Q: What chemical problem does this site on a DUF4160 domain-containing protein from Alphaproteobacteria pose for a nanobody?

The target: MPVIFRQDGFRFFFYSNEGSPLEPIHVHVRKGEGDAKFWLSPVGLAASDGFDARTLRQLEKIVQDRATFIERAWHEHFG

The starting nanobody: ELQLVESGGGLVQAGGSLTVSCAASGDISGIELLGWSRQAPGKERELVAEIGFYDLTVYADTVKGRFTISRDNAKNTLYLQMNSLKPEDTAMYYCAADKLIRNAVWEEHWGQGTQVTVSG

This is the structural model for those sequences.
């Protein structure tokens, strides 16, 4: 379950077995009890729990700004 | 239990270079990120650099192009090569690990720090 990076107290990570089924590129986000899932192509919220709308907009911007890094990490991890 | 021990700090002139090291020992299982943070007197601790899977790295804007994070997995040692040092780089430098302890639950582990002082 690799954490790819941390920003603003959030952890951005993959579940180790999510790439085995042919899912589109995505990233999970966690802080405290809150979690979210974002698609990368295009960037957009897939699911969330425990984050408010302002936080989800912040997270979407971070995912957009870091998209190339996340895509590189995805391809290195899942291949 | 995981232990992190920094070394290599010291006094260096502005424009100079220094390498700090962090030795990891004990229960090193589950480490997913390793990194350096620093804290100057009267300031909050700030991230300097992180290294994760496949040696993918993240740097603070203030150190990009000057600092290089690396690791030697055979020695369980993390390095920070600091070049073109400035007086504002003066701080206590801490090694940190983000360790997965169970599904989607991580623990942060910190060393005691090594002092870097940049004069001039």
């Amino acid at each position: 379950m690799p954490v790819i990076f941390r920003q603003d107290g959030f952890r951005f990570f993959f579940y180790s077995n999510e790439g085995s089924p042919l899912e589109p590129i995505h990233v999970h986000v966690r802080k405290g009890e809150g979690d979210a899932k974002f698609w990368l192509s295009p960037v957009g919220l897939a699911a969330s729990d425990g984050f408010d709308a302002r936080t989800l907009r912040q997270l979407e911007k971070i995912v957009q700004d870091r998209a190339t890094f996340i895509e590189r990490a995805w391809h290195e991890h899942f291949g | 239990e995981l232990q992190l021990v920094e070394s290599g700090g010291g006094l260096v002139q502005a424009g100079g270079s220094l390498t700090v090291s962090c030795a990891a020992s004990g229960d090193i299982s589950g480490i997913e990120l390793l990194g350096w943070s620093r804290q100057a007197p009267g300031k909050e601790r700030e991230l300097v650099a992180e290294i994760g899977f496949y040696d993918l790295t993240v740097y603070a804007d203030t150190v990009k192009g000057r600092f290089t994070i690396s690791r030697d997995n055979a020695k369980n040692t993390l390095y920070l090569q600091m070049n073109s040092l400035k007086p504002e780089d003066t701080a206590m430098y801490y090694c940190a690990a983000d360790k997965l302890i169970r599904n989607a639950v991580w623990e942060e582990h910190w060393g005691q720090g090594t002092q870097v002082t940049v004069s001039g």

A: The site mixes hydrophobic side chains, which favor burial, with arginines and exposed backbone, which need polar partners. Nothing here is measured: structures and outcomes alike are computed. Numbering runs sequentially along each chain, not by an antibody scheme. Each trial changes the template, meaning the best design so far.

Q: Does Glu32→Leu with Ala104→Tyr enhance affinity over the start?

A: No, predicted affinity is greatly diminished. Glu32 in CDR1 hydrogen-bonds to the target's Val3 backbone, while Ala104 in CDR3 only grazes the target. The variant cannot be placed reliably, so the cause stays open.

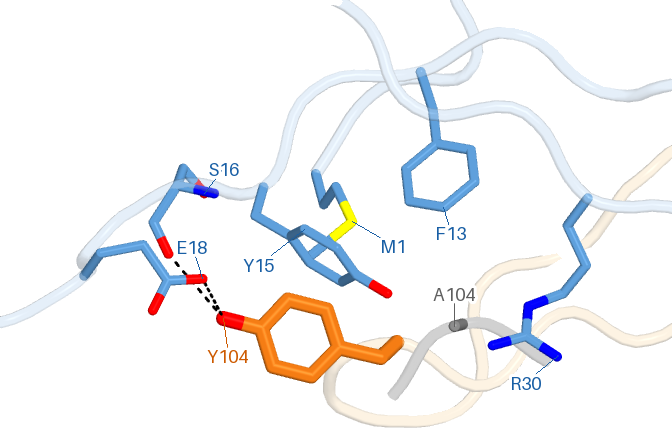
Ala104→Tyr near target Met1, Tyr15 and Arg30, with the old side chain gray, the new orange and target residues blue. In every panel, a dashed line is a polar contact in that particular model; the text goes by what most predictions agree on, which may be fewer bonds.

Q: What's the likely effect of Glu32→Tyr?

A: Likely no real change. The ring lies against target Met1, Pro2 and Val3 but gives up the hydrogen bond. Contacts are both gained and lost elsewhere, perhaps balancing out. Glu32 stays.

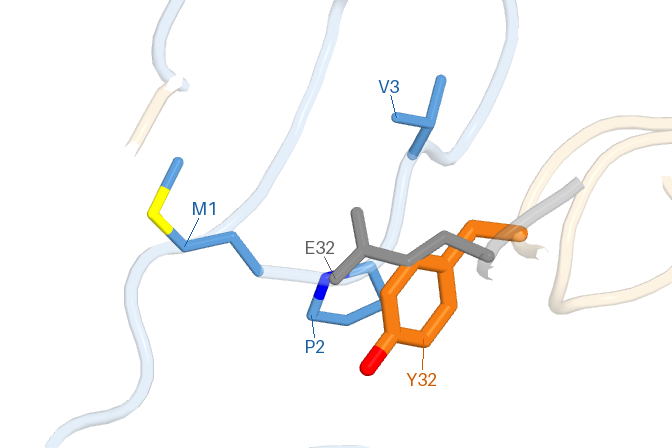
Glu32→Tyr beside target Met1, Pro2 and Val3.

Q: Does Asp98→Lys with Asn103→Ile improve binding?

A: No, predicted binding declines sharply. Asp98 forms a salt bridge with target Arg11, and Asn103 rests on target Met1. Lysine could repel the arginine, but the variant has no dependable pose and neither change is isolated.

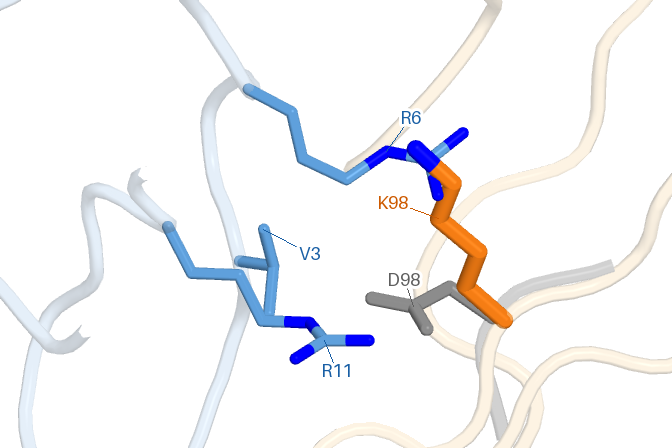
Asp98→Lys, laid onto the template's pose, near target Val3, Arg6 and Arg11.

Q: Does Glu50→Tyr with Asn103→Met enhance affinity?

A: No, computed affinity is diminished. Glu50 in CDR2 pairs with target Arg6, an ionic link that tyrosine cannot supply. That may contribute, though the variant's placement is uncertain.

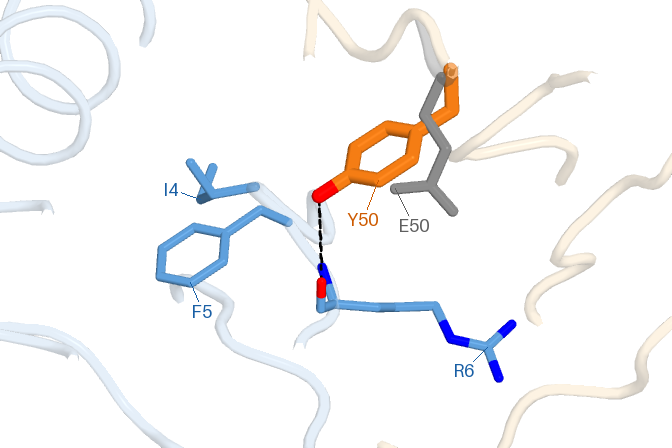
Glu50→Tyr near target Ile4, Phe5 and Arg6.

Q: What's the likely effect of Val58→Leu with Asn103→Glu?

A: Likely a large gain in binding. Val58 meets only target Phe69, whereas the longer leucine also reaches Phe5 and Arg66, plausibly burying more hydrophobic surface. Glu103 keeps the contact with target Met1 and adds negative charge at an arginine-rich site. Either could be responsible, and both enter the template.

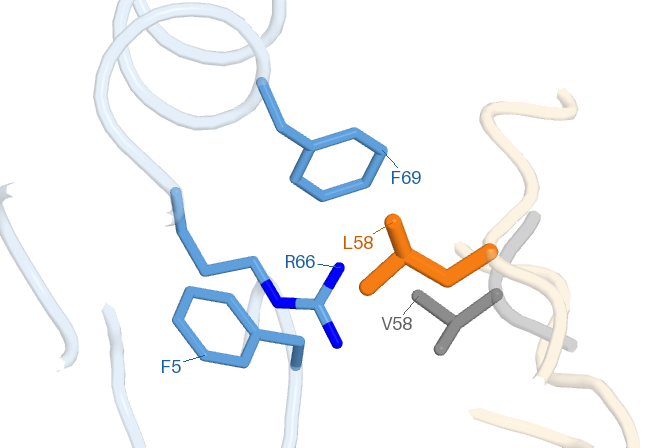
Val58→Leu with target Phe5, Arg66 and Phe69.

Q: Against this template, does Leu56→Asn with Leu100→Arg improve binding?

A: No, modelled binding declines steeply. Leu56 sits against Phe69, Arg72 and Ala73 on the target's helix, while Leu100 just brushes target Met1. Asparagine may cover the helix poorly and arginine may meet repulsion, but no reliable pose confirms either idea.

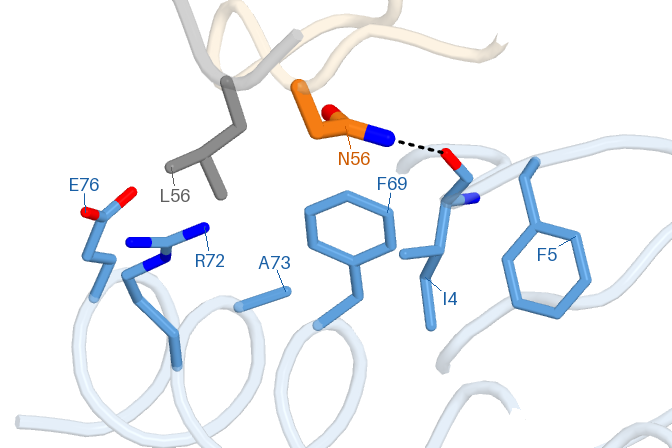
Leu56→Asn near target Phe69, Arg72 and Ala73.

Q: Does Glu32→Asp with Tyr54→Phe enhance affinity?

A: No, predicted affinity is much diminished. Two hydrogen bonds disappear: the shorter aspartate loses the one to the target's Val3 backbone, and phenylalanine loses tyrosine's bond to target His77, although its ring still meets Glu76 and His77.

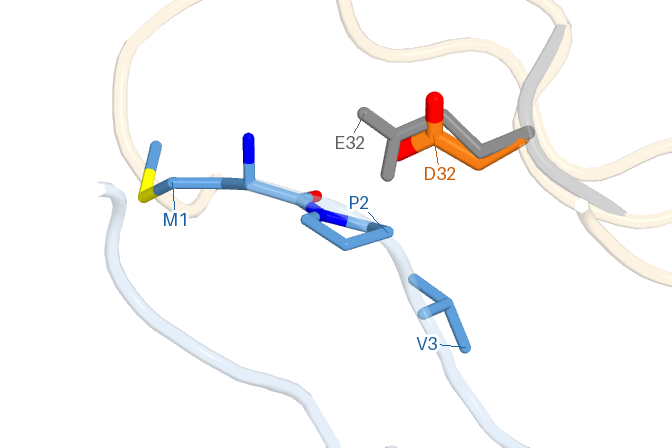
Glu32→Asp, from the paired change, beside target Met1, Pro2 and Val3.

Q: What's the likely effect of Glu32→Asp alone?

A: Likely a loss in binding. Aspartate keeps the charge but hardly reaches the target's first three residues, so length seems to matter. The loss is smaller than the pair's, suggesting that Tyr54→Phe carries its own cost there.

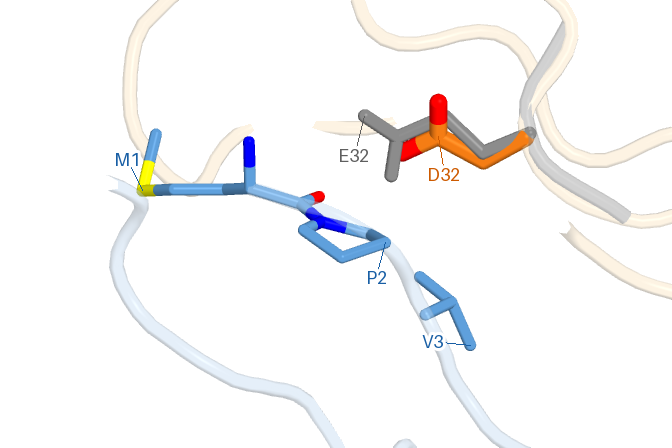
Glu32→Asp alone, beside target Met1, Pro2 and Val3.

Q: Does Phe53→Asp with Leu58→Trp improve binding?

A: No, binding is predicted to decline greatly. Aspartate largely gives up phenylalanine's packing against target Pro2. Tryptophan keeps target Arg66 and Phe69 but loses Phe5, perhaps because it is too bulky to settle where leucine does.

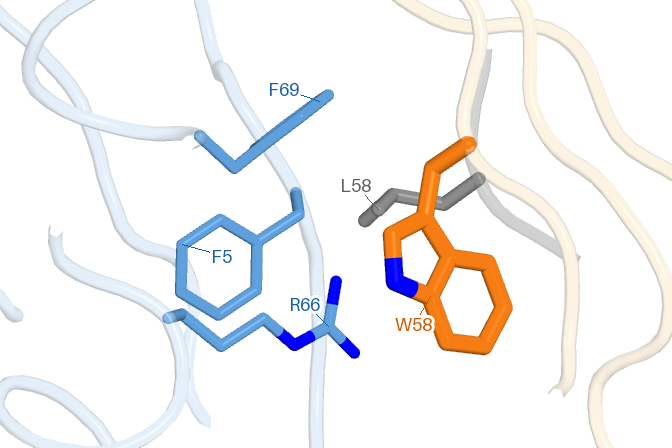
Leu58→Trp with target Phe5, Arg66 and Phe69.

Q: Does Glu50→Trp with Phe53→Trp enhance affinity?

A: No, computed affinity falls far. Position 50 only skims the target before and after, and position 53 still meets target Pro2. The contacts do not explain this loss.

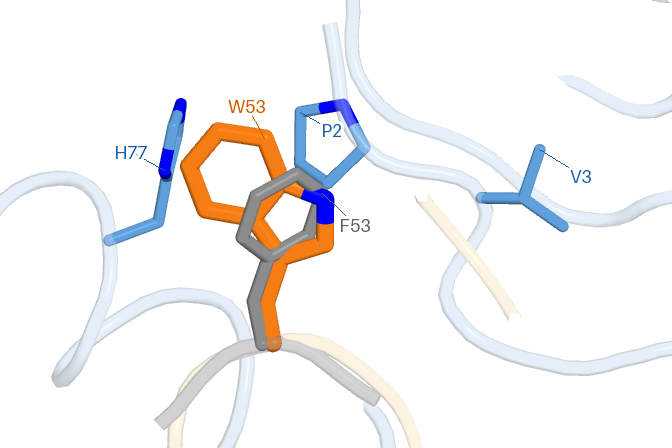
Phe53→Trp near target Pro2, Val3 and His77.

Q: What's the likely effect of Phe53→Ile with Leu100→Ala?

A: Likely little difference. Isoleucine preserves the packing against target Pro2, suggesting that a ring is unnecessary, and alanine gives up only a faint touch on target Met1. Neither is carried forward.

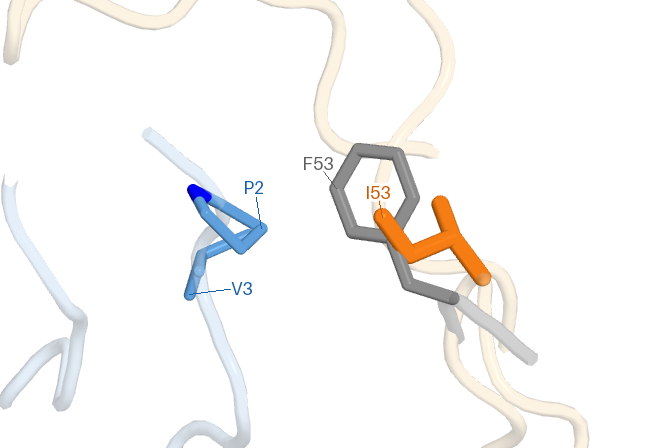
Phe53→Ile beside target Pro2 and Val3.

Q: Does Leu33→Tyr with Tyr54→Ala improve binding?

A: No, predicted binding declines. Tyr33 meets target Val3, Phe5 and Arg6, as leucine does, but Ala54 loses target His77 and scarcely reaches Glu76. The binder's Glu32 also shifts its hydrogen bond from the target's Val3 backbone to that of Met1. Uncovering the helix is one possible cause.

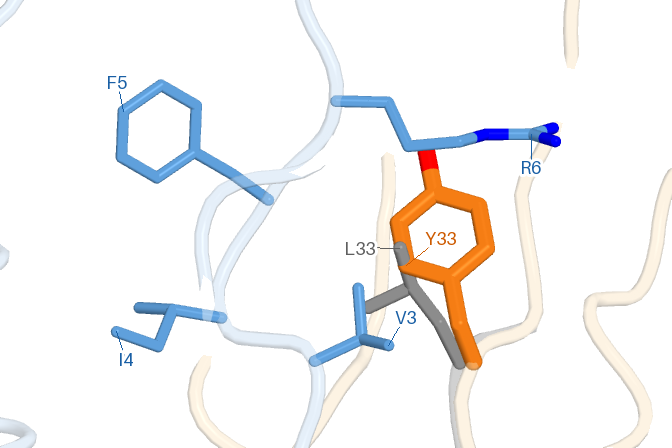
Leu33→Tyr with target Val3, Ile4, Phe5 and Arg6.

Q: Does Phe53→Ile with Tyr54→Trp enhance affinity?

A: Yes, predicted affinity is enhanced. Ile53 holds on to target Pro2. Trp54 lacks tyrosine's hydrogen bond, but keeps target Glu76 and His77 and adds Pro2, Ile4, Phe14 and Ala73. That wider hydrophobic contact is a plausible reason, though the change is not tested alone. Both join the template.

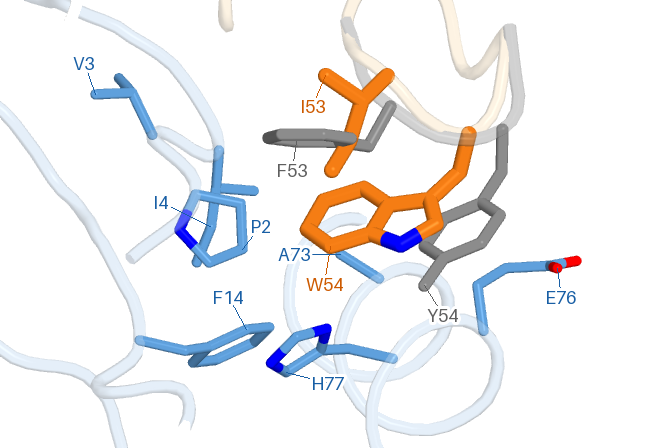
Tyr54→Trp and Phe53→Ile among target Pro2, Ile4, Phe14, Ala73, Glu76 and His77.

Q: What's the likely effect of Gly52→Asn?

A: Likely a gain in binding. Glycine makes no lasting contact, whereas asparagine hydrogen-bonds to the backbone of target Ile4, apparently giving that strand a polar partner. The binder's Glu32 also gains packing against target Val3. Asn52 enters the template.

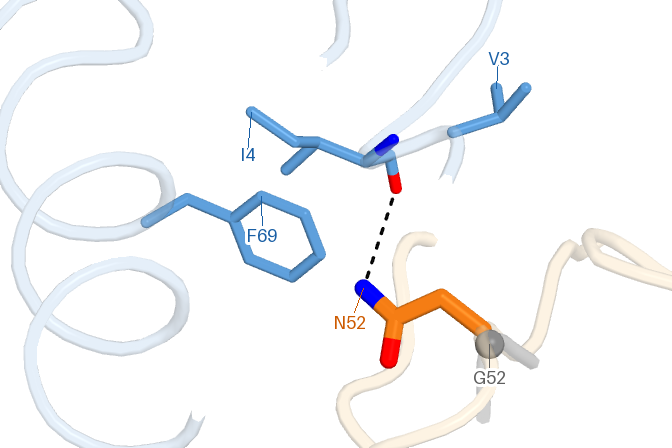
Gly52→Asn near target Val3, Ile4 and Phe69.

Q: Does Leu100→Lys with Ala104→Gly improve binding?

A: No, modelled binding declines. In this template Leu100 rests on target Met1, which lysine only grazes. Gly104 retains alanine's backbone hydrogen bond to target Arg30. Lost packing, added positive charge or a floppier loop could each contribute.

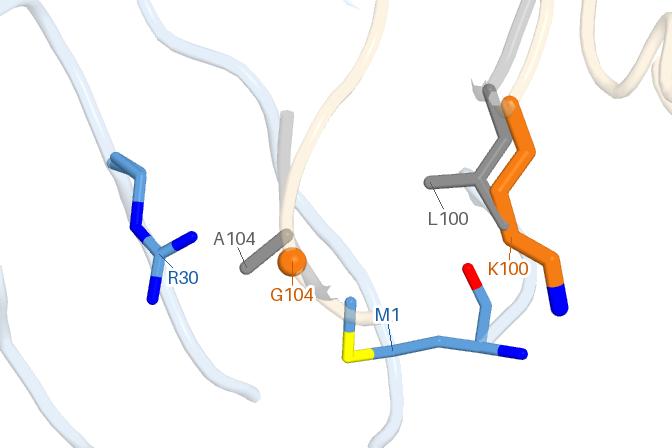
Ala104→Gly and Leu100→Lys near target Met1 and Arg30.

Q: Does Glu32→Val with Leu58→Trp enhance affinity?

A: No, expected affinity is greatly diminished. Valine still meets target Pro2 and Val3 but loses the hydrogen bond. Tryptophan keeps only target Arg66, losing Phe5 and Phe69. The two effects cannot be separated.

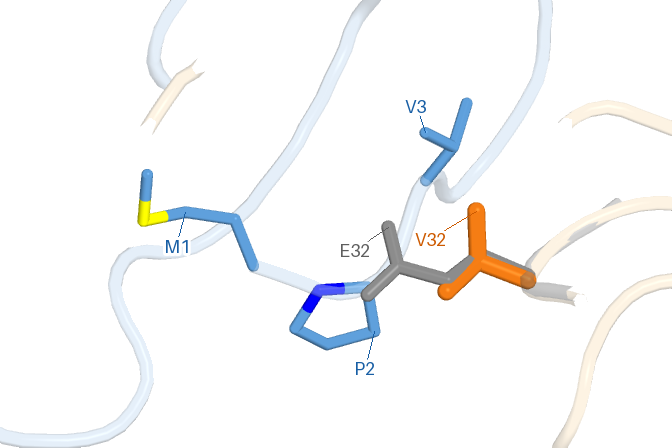
Glu32→Val beside target Met1, Pro2 and Val3.

Q: Which design is best overall?

A: The one carrying Gly52→Asn, Phe53→Ile, Tyr54→Trp, Val58→Leu and Asn103→Glu. It is predicted to bind far better than the start, with a confidently modelled interface.

Its sequence: ELQLVESGGGLVQAGGSLTVSCAASGDISGIELLGWSRQAPGKERELVAEINIWDLTLYADTVKGRFTISRDNAKNTLYLQMNSLKPEDTAMYYCAADKLIREAVWEEHWGQGTQVTVSG

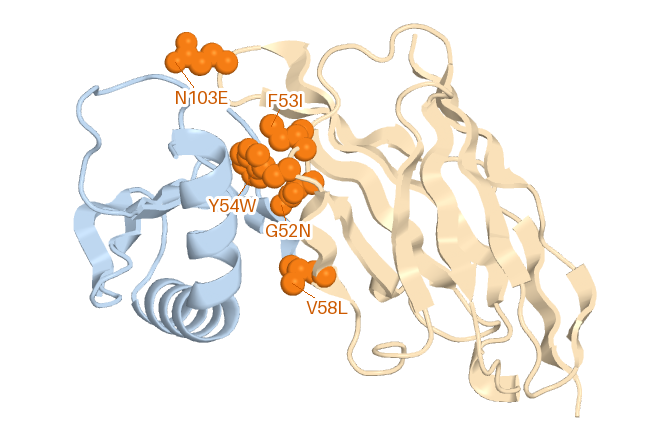
The whole complex, with the target pale blue, the binder pale orange and side chains that differ from the start as orange spheres.

Q: What does this target want from a binder?

A: The predictions favor a well-fitted hydrophobic face on CDR2: a nonpolar residue at 53 against target Pro2, a broad ring at 54 spanning the target's N-terminal segment and helix, and leucines at 56 and 58 around target Phe69. The binder's Leu33 and Trp106 add packing around target Val3, though Trp106 is never varied.

They also favor polar side chains that reach the target's backbone, namely Asn52 and Glu32, with tyrosine a comparable option at 32. The binder's Asp98 and Glu108 answer the charges of target Arg6 and Arg11, while its Glu50 bonds to the Arg6 backbone.

They disfavor shortening Glu32. On the weaker evidence of paired changes, they also argue against positive charge at 98 or 100, aromatic rings at 50, tryptophan at 58, alanine at 54 and small polar residues at 53 or 56.